Q: How can a binder grip a patch of leucine, isoleucine and proline while also satisfying the acidic side chains and exposed backbone around it? That is the problem at this site on TsaE, a tRNA threonylcarbamoyladenosine biosynthesis protein from Flavobacteriales.

The target sequence is: MNSEPLEITYKLSELDTVSRQIINFCAHKVVLINGKMGAGKTTLIKSLVKTLGSTDNVSSPTFSLVNEYQAGTEKIFHFDFYRIKHIEEALDMGFEEYLDQNAQVYIEWPDVVLPLIPKSYSQVNIENTNSEIRKCTVINS

The starting minibinder, our first template, is: PSREALRRVLRLARAADPSIDEAIARRALEAFRAEYGDLLSDADLERFSPEIAVRFVRFLIRNYGDQ

This is the structural model for those sequences.
């Protein structure tokens, strides 16, 4: 079977274990983080960035569209495109050039920039089952 | 988007950056349109400034052009 998805049901207290599973499963450095408002996208990214070895504070980069974190000698870019409506806004900030750096990339609200994402990417889709339980599905493209 | 809209973007980009190779860019444009054309509209392309057109065409060449 080609790429079968990884499915994990978890509590927020289990995020570090879940993050290791996600990192091990993702075949690509470009990772789309999908979910509704409040699904826990930024909270998951904080755990992923910590698990990769960064001690930087992680928050949504709503004004700058991108935050950069350092994990050892490697860079991690965290995008959030919630506020933009048109693809040229992402081109204006050089989004395509960030992808050329071959760094780890996490993208919240990626729909507007899908035409600019290379064919090889991973996706994490988060669903809120109830107030305590999340389900994520991880897919490699 | 239409082939006409993409070729207009290419002309805009080449006017702003003449170093863009037309043959490579045209091939990249057709490959992009075949696979991802439904993700962009002609209206999206009509909003591109010359600088944005250059960035987009360079992206297409890098990801869909042969060297």
């Amino acid at each position: 079977m080609n790429s079968e998805p990884l499915e994990i049901t978890y509590k927020l207290s289990e995020l570090d274990t879940v993050s290791r599973q996600i990192i091990n499963f993702c075949a690509h450095k470009v990772v789309l983080i999908n979910g509704k408002m409040g699904a826990g996208k930024t909270t998951l990214i904080k755990s992923l960035v910590k698990t990769l070895g960064s001690t930087d504070n992680v928050s949504s980069p709503t004004f700058s569209l991108v935050n950069e974190y350092q994990a050892g000698t490697e860079k991690i870019f965290h995008f959030d495109f919630y506020r933009i409506k048109h693809i040229e806004e992402a081109l204006d900030m050089g989004f395509e050039e960030y992808l050329d750096q071959n760094a780890q990339v996490y993208i919240e609200w990626p729909d507007v920039v899908l035409p600019l994402i290379p064919k090889s990417y991973s996706q994490v889709n988060i669903e809120n089952t109830n107030s305590e339980i999340r389900k994520c599905t991880v897919i490699n493209s | 988007p239409s082939r006409e809209a993409l070729r207009r973007v290419l002309r805009l980009a080449r006017a702003a950056d003449p170093s863009i190779d037309e043959a490579i860019a045209r091939r990249a444009l057709e490959a992009f349109r075949a696979e991802y054309g439904d993700l962009l509209s002609d209206a999206d392309l009509e909003r591109f400034s010359p600088e944005i057109a250059v960035r987009f065409v360079r992206f297409l060449i890098r990801n869909y052009g042969d060297q």

A: Burying greasy surface generally helps, but polar groups stripped of water need new partners. The binder has 67 residues, so any higher number here belongs to the target. Each variant is compared with the template, the best design so far. All structures and binding effects are computed estimates awaiting experimental confirmation.

Q: Binder Ile52, in helix 4, lies against target Glu88, Leu91 and Asp92. What happens to binding with Ile52→Leu?

A: It probably deteriorates sharply. Leucine reaches the same residues, but binder Arg55 stops pressing against Leu91, and target Lys119 loses its salt bridge to Glu35 and its contact with Tyr36. Isoleucine's branching may help seat the whole binder.

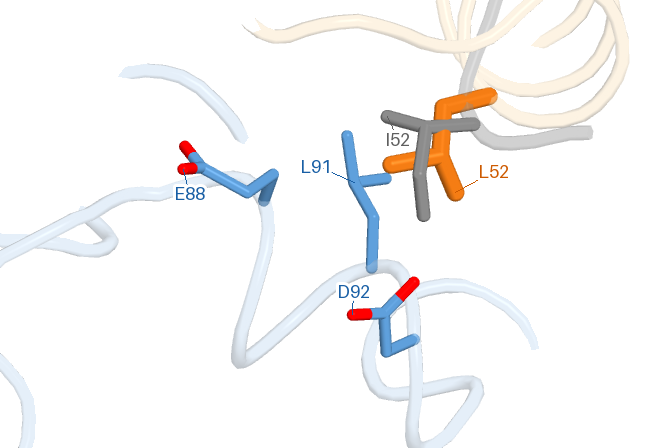
Ile52→Leu beside target Glu88, Leu91 and Asp92, with the old side chain gray, the new one orange and target residues blue. Throughout, dashed lines are the polar contacts of just the one model drawn; the text follows the consensus of the predictions, so the two can differ.

Q: Binder Tyr36 touches target Lys119, and Phe48 touches Ile87 and Glu88. Is Tyr36→Asn with Phe48→Leu a downgrade?

A: Yes, a large predicted downgrade. Asn36 finds no stable partner, and Leu48 keeps only Glu88. Both smaller side chains probably cover too little surface, though their effects cannot be separated.

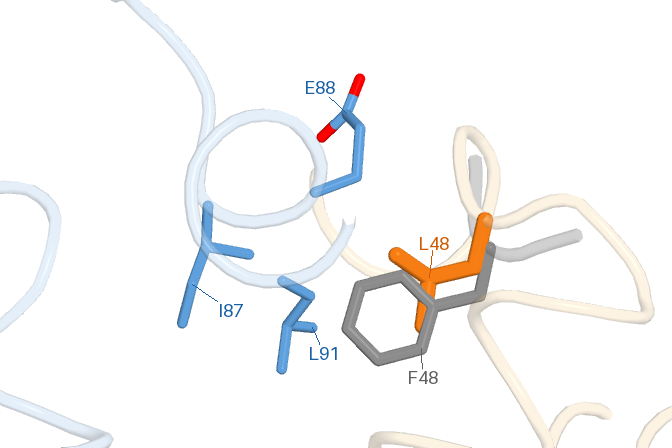
Phe48→Leu beside target Ile87, Glu88 and Leu91.

Q: What is expected from Tyr36→Asp with Leu40→Trp? The tyrosine meets target Lys119, while the leucine, in a loop, meets Ile87 and Pro115.

A: Binding is likely much impaired. Asp36 forms a salt bridge with Lys119 and Trp40 adds Leu116, but the Glu35 bridge disappears, binder Phe32 leaves Pro115, and Leu39 leaves Leu114. The bulky indole may displace its neighbours.

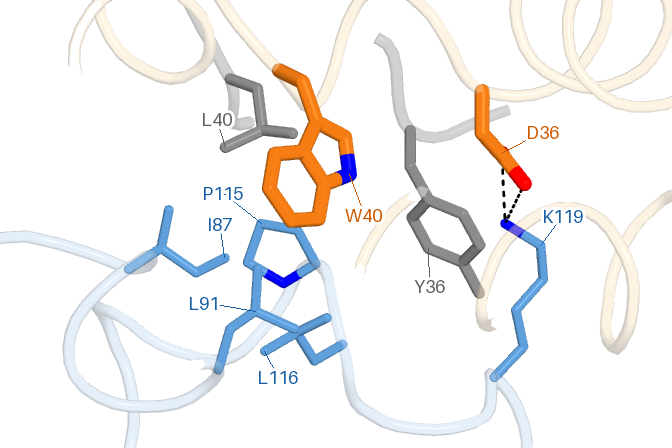
Leu40→Trp and Tyr36→Asp beside target Ile87, Pro115, Leu116 and Lys119.

Q: Binder Arg47, in helix 3, hydrogen-bonds to target His86 and pairs with Glu88, while Arg62 pairs with Asp100. What happens with Arg47→Ser and Arg62→Asn?

A: Binding probably weakens greatly. Ser47 manages a hydrogen bond to Glu88, and Asn62 makes no lasting contact. Losing both salt bridges to this acidic surface is the likely cost.

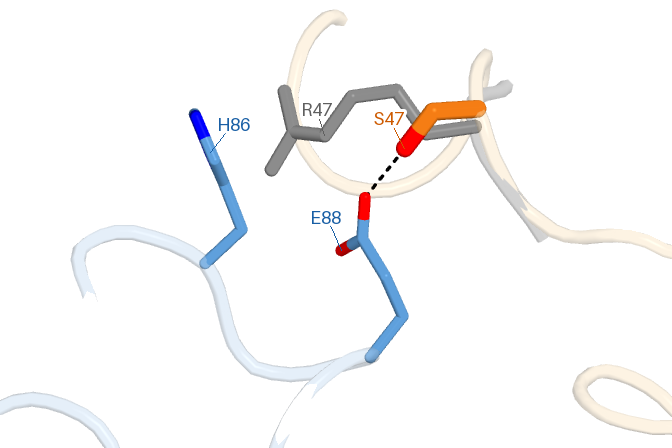
Arg47→Ser beside target His86 and Glu88.

Q: In binder helix 2, Tyr36 rests on target Lys119, and Leu39 on Leu114 and Pro115. Is Tyr36→Asp with Leu39→Trp a step down?

A: Yes, a steep one in the predictions. Asp36 only grazes Lys119, and Trp39 reaches nothing beyond leucine's partners. The extra bulk apparently cannot make up for the missing tyrosine.

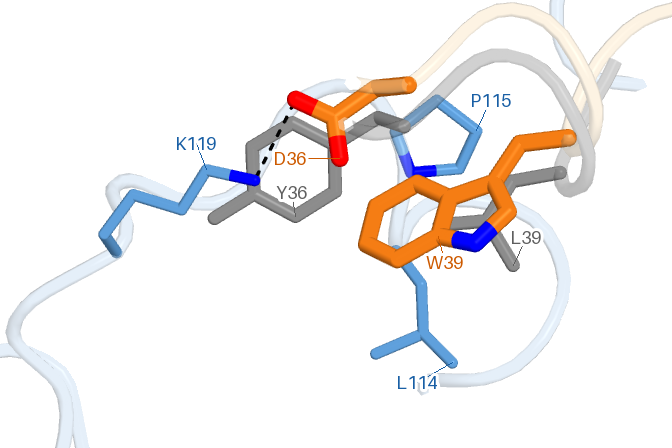
Leu39→Trp and Tyr36→Asp beside target Leu114, Pro115 and Lys119.

Q: What is the outlook for Tyr36→Lys with Phe48→Ile, replacing the ring on target Lys119 and the ring on Ile87 and Glu88?

A: Binding is likely impaired. Lys36 hydrogen-bonds to the backbone of Leu114 and Ile117 and touches Pro115, but Ile48 disengages, and binder Phe59 loses Pro115. The lost packing may outweigh the new bonds.

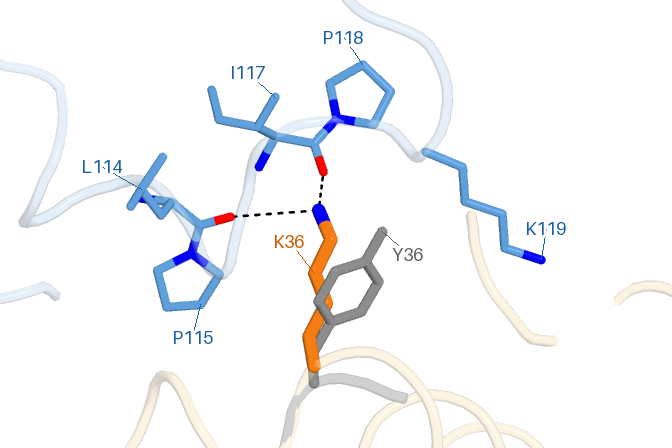
Tyr36→Lys beside target Leu114, Pro115, Ile117 and Lys119.

Q: In binder helix 4, Phe59 contacts target Glu96, Pro115 and Leu116, while Leu60 has no regular partner. What happens with Phe59→Gln and Leu60→Met?

A: Binding probably improves, and this variant becomes the template. Gln59 keeps Glu96 and Leu116 and hydrogen-bonds to the Leu116 backbone, while Met60 touches Leu116. Binder Asn63 also gains bonds to the backbone of Leu116 and Ile117. This polar network plausibly outweighs the contacts that Glu35 and Tyr36 lose with Lys119, although neither swap is isolated here.

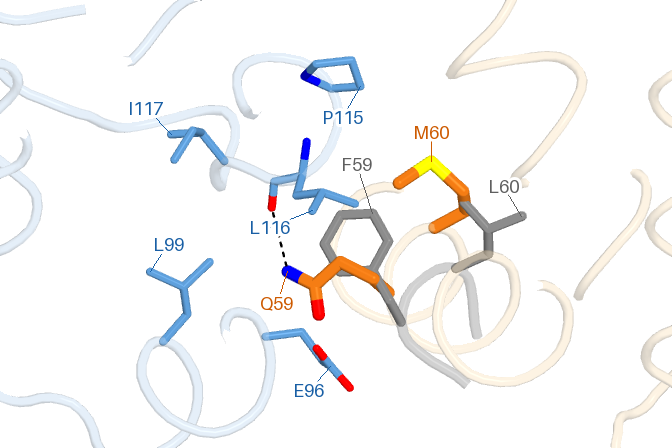
Phe59→Gln and Leu60→Met beside target Glu96, Pro115, Leu116 and Ile117.

Q: Binder Met60 now leans on target Leu116. Should Met60→Tyr count as a downgrade?

A: Yes, predicted binding falls a long way. Tyr60 touches Pro115 instead, and binder Phe56 gains Ile87. A rigid ring may fit here less easily than an aliphatic chain.

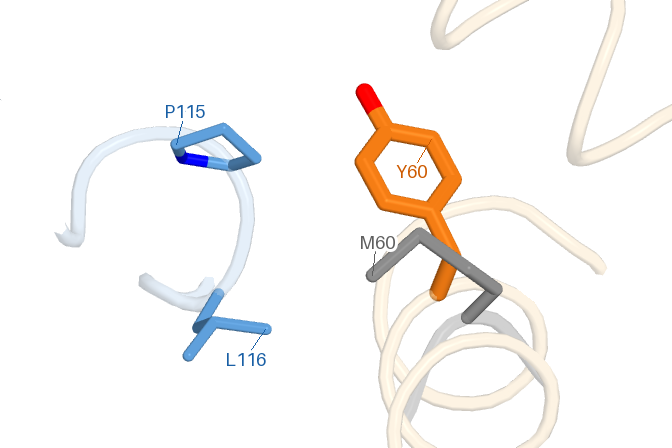
Met60→Tyr beside target Pro115 and Leu116.

Q: Binder Leu40 spans target Ile87 and Pro115, and Arg47 holds His86 and Glu88. What is expected of Leu40→Asn with Arg47→Ala?

A: Binding is likely weaker than the template's. Asn40 retains only Ile87, and Ala47 reaches neither partner. Binder Met60 and Asn63 pick up Pro115, but that seems too little to replace a greasy contact and a salt bridge.

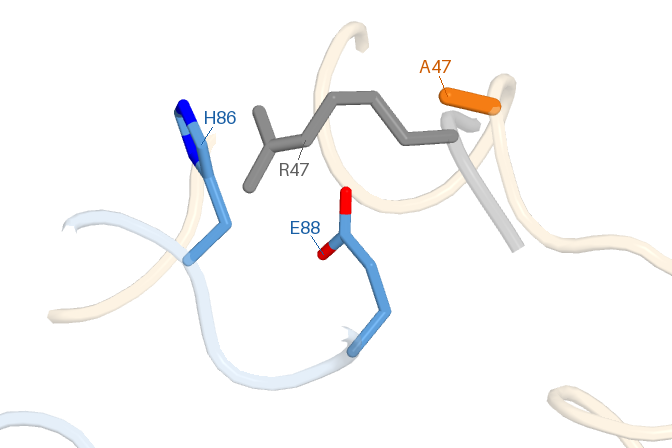
Arg47→Ala beside target His86 and Glu88.

Q: What happens with Met60→Leu and Arg62→Lys? The methionine touches target Leu116, and the arginine pairs with Asp100.

A: Binding probably improves, and both swaps enter the template. The restored Leu60 only brushes Pro115, while Lys62 keeps the salt bridge. The contacts do not explain the gain, but they suggest methionine is dispensable.

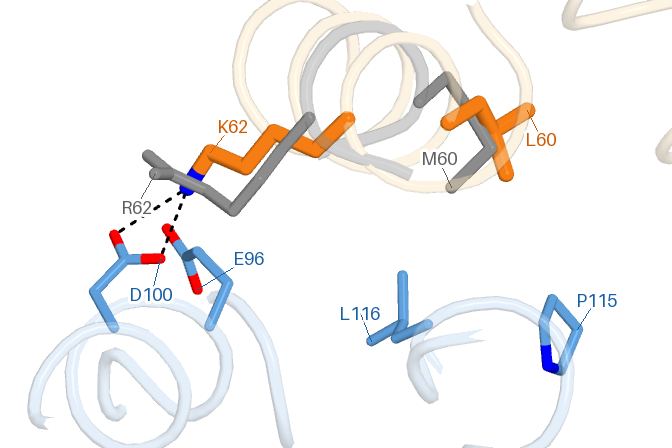
Arg62→Lys and Met60→Leu beside target Glu96, Asp100, Pro115 and Leu116.

Q: In this template, binder Tyr36 sits against target Leu114 and Pro115. Is Tyr36→Arg a downgrade?

A: No, a predicted upgrade, and it is carried forward. Arg36 hydrogen-bonds to the backbone of Leu114, Ile117 and Pro118, while binder Glu35 regains Lys119 and Leu40 regains Pro115. A long, positive hydrogen-bond donor probably suits the carbonyls exposed where the target's helix turns into a loop.

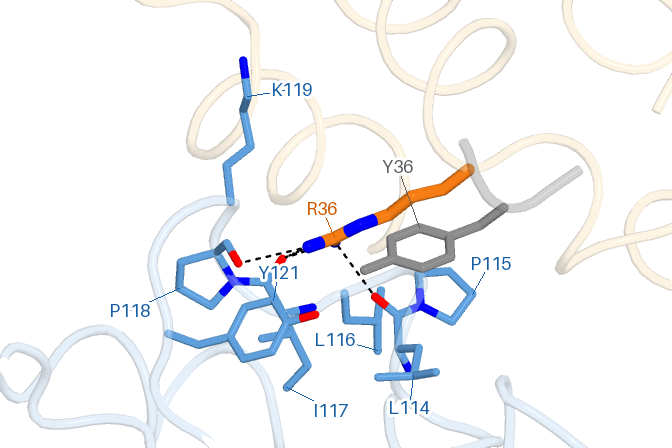
Tyr36→Arg beside target Leu114, Pro115, Ile117, Pro118 and Lys119.

Q: Binder Arg36 now bonds to that backbone, as Asn63 does at target Leu116 and Ile117. How should Arg36→Ile with Asn63→Phe fare?

A: Binding is likely far poorer. Ile36 hardly reaches Pro115, and Phe63 lies across Leu116, Ile117 and Pro118. Neither side chain can donate a hydrogen bond, so the backbone may end up covered but unsatisfied.

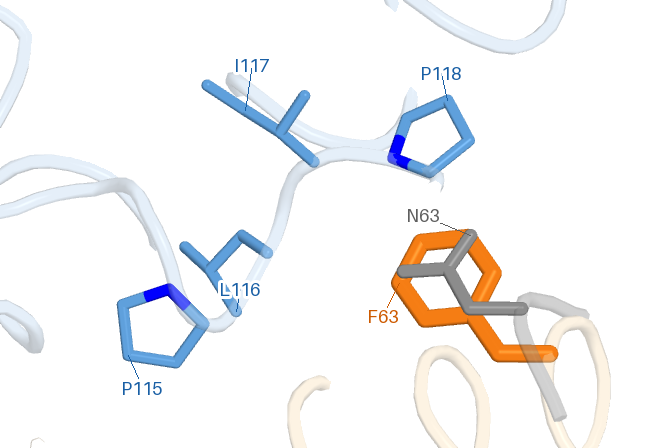
Asn63→Phe beside target Pro115, Leu116, Ile117 and Pro118.

Q: What happens with Arg36→Val and Leu39→Phe, replacing that backbone-binding arginine and the leucine on target Leu114 and Pro115?

A: Binding probably deteriorates severely. Val36 just skims Pro115, and Phe39 keeps the same partners as leucine. The ring seems to offer nothing in return for arginine's hydrogen bonds.

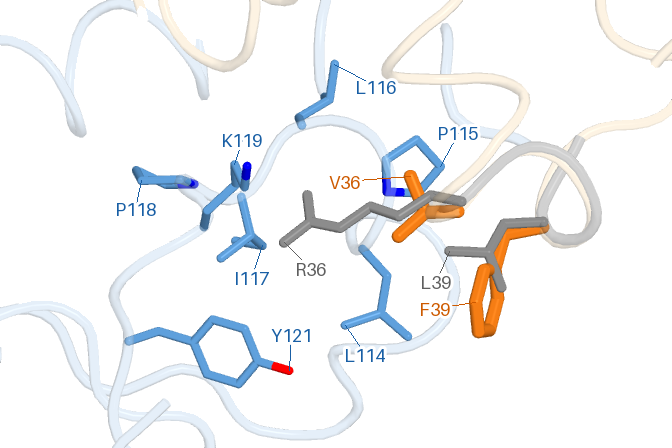
Arg36→Val and Leu39→Phe beside target Leu114, Pro115, Ile117 and Pro118.

Q: Is Leu40→Tyr a step down, given that the binder's leucine contacts target Ile87 and Pro115?

A: Yes, a large one as modelled. Tyr40 bonds to the backbone of Asp111 and Val112 and touches Val112 and Pro115, but leaves Ile87. Binder Arg36 loses its Pro118 bond, and Leu39 loses Pro115. As with tryptophan, a big ring here seems to disturb nearby contacts.

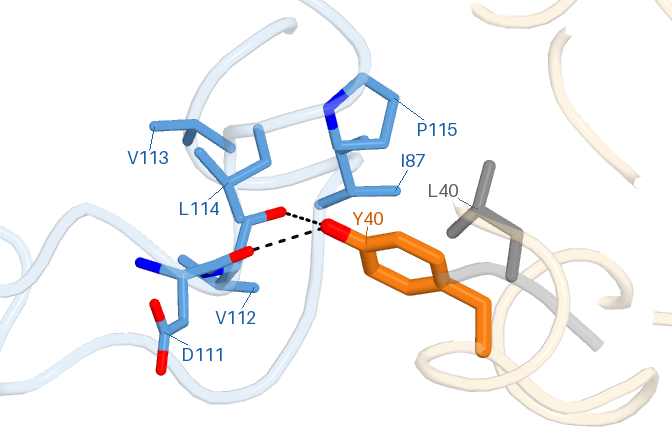
Leu40→Tyr beside target Ile87, Asp111, Val112 and Pro115.

Q: Binder Arg36 bonds to the backbone of target Leu114, Ile117 and Pro118. What is the expected result of Arg36→Lys?

A: Binding is likely comparable, and the template keeps arginine. Lysine preserves the Leu114 and Ile117 bonds, which may be enough. That points to Phe48→Ile as the liability in the earlier Lys36 variant, although the templates differ.

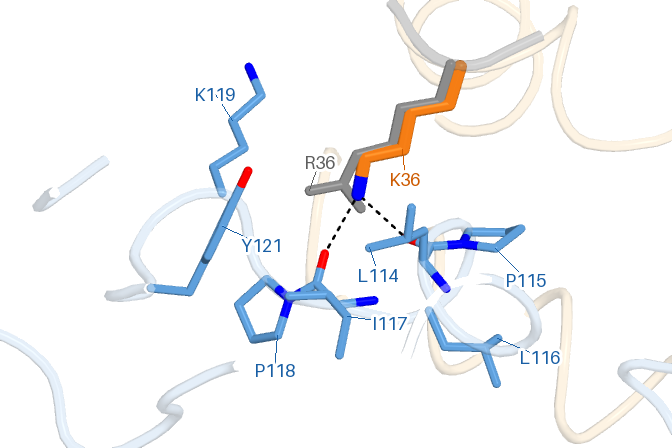
Arg36→Lys beside target Leu114, Ile117 and Pro118.

Q: Binder Ile52 touches target Glu88 and Leu91, while Gln59 touches Glu96 and bonds to the Leu116 backbone. What happens with Ile52→Lys and Gln59→Trp?

A: Binding probably drops greatly. Lys52 adds a salt bridge to Asp92, and Trp59 keeps the backbone bond while adding Pro115 and Ile117. Yet binder Asn63 loses its backbone bonds. The indole may crowd it out, and replacing Ile52 may also cost something.

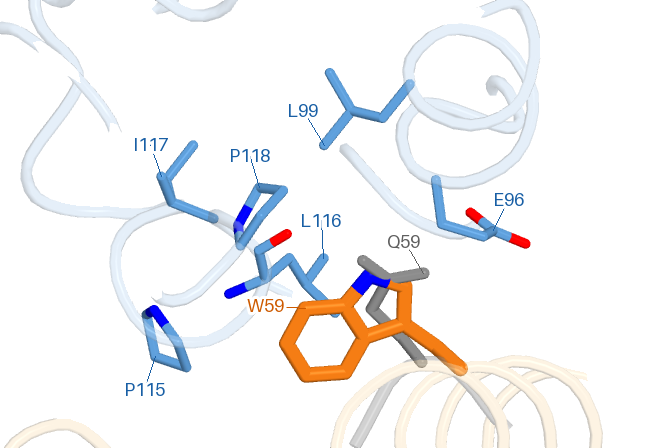
Gln59→Trp beside target Glu96, Pro115, Leu116 and Ile117.

Q: Binder Arg36 and Asn63 both bond to the target backbone between Leu114 and Pro118. Is Arg36→Leu with Asn63→Val a downgrade?

A: Yes, according to the predictions. Leu36 makes only glancing contact with Leu114 and Pro115, and Val63 rests on Pro118. Binder Phe48, Ile52 and Phe56 gain packing, apparently too little to offset the lost hydrogen bonds.

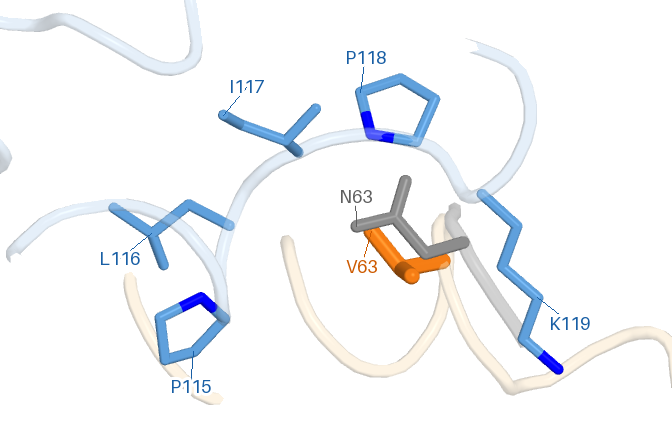
Asn63→Val beside target Leu116, Ile117 and Pro118.

Q: What is expected from Gln59→Phe alone, which restores the original ring where glutamine meets target Glu96 and Leu116?

A: Binding is likely impaired. Phe59 touches only Leu116, and the backbone bonds from both position 59 and Asn63 vanish. This supports crediting glutamine for the earlier gain, perhaps partly because it leaves room for Asn63.

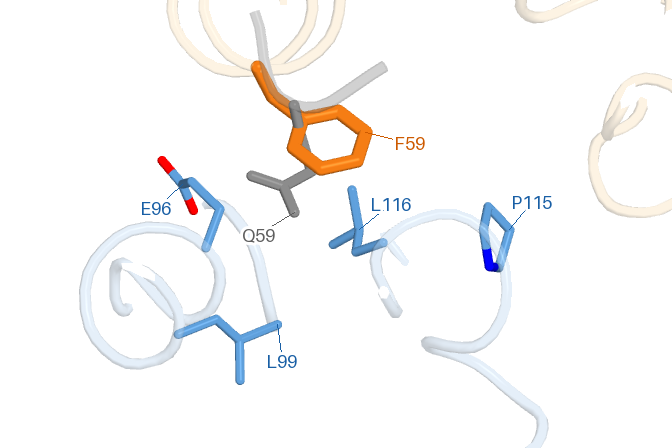
Gln59→Phe beside target Glu96, Leu99, Pro115 and Leu116.

Q: And what happens with Gln59→Thr, starting from the same contacts with target Glu96 and Leu116?

A: Binding probably stays level, so the template is unchanged. Thr59 touches Leu116 without bonding to its backbone, but binder Asn63 keeps its bonds. Preserving those may matter more than glutamine's own.

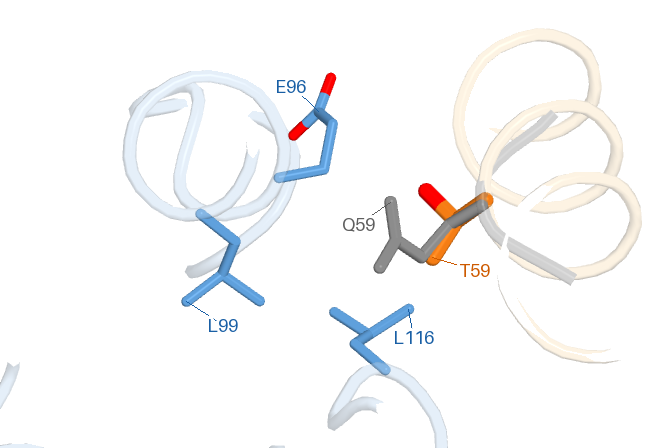
Gln59→Thr beside target Glu96, Leu99 and Leu116.

Q: Which design comes out best overall?

A: The one carrying Tyr36→Arg, Phe59→Gln and Arg62→Lys. It is predicted to bind far better than the start, and its interface is modelled with confidence.

Its sequence is: PSREALRRVLRLARAADPSIDEAIARRALEAFRAERGDLLSDADLERFSPEIAVRFVRQLIKNYGDQ

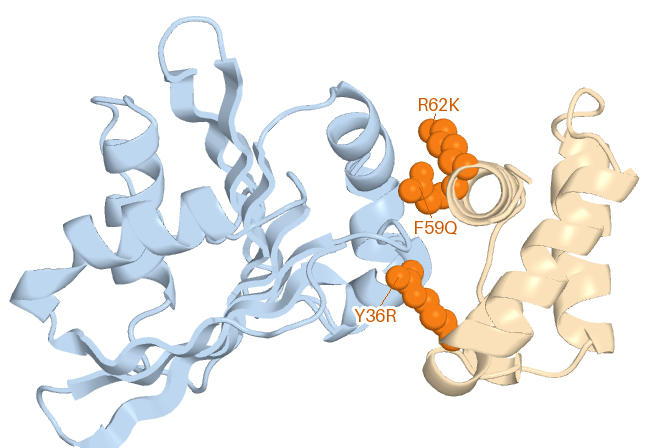
The whole final complex, with the target pale blue, the binder pale orange and side chains that differ from the start as orange spheres.

Q: So what does this target want from a binder?

A: The predictions favor hydrogen-bond donors facing the target backbone from Leu114 to Pro118. On the binder, that means arginine or lysine at 36 and asparagine at 63, with glutamine or threonine at 59 alongside.

They also favor keeping the hydrophobic contacts as they are: Phe32, Leu39 and Leu40 around target Pro115, Phe48 on Ile87, Ile52 on Leu91, and Phe56 on Leu116. Around these, binder Arg47 pairs with Glu88, Arg55 with Glu96 and Glu97, Lys62 with Asp100, and Glu35 with Lys119. The evidence is firmest at 36, 40, 52, 59 and 60, where single swaps isolate the effect.

The predictions disfavor aromatic rings at 40, 59 and 60, leucine at 52, and variants that put greasy side chains at 36 and 63 or remove the positive charges facing the acidic residues. A new contact is seldom expected to pay when it dislodges those already in place.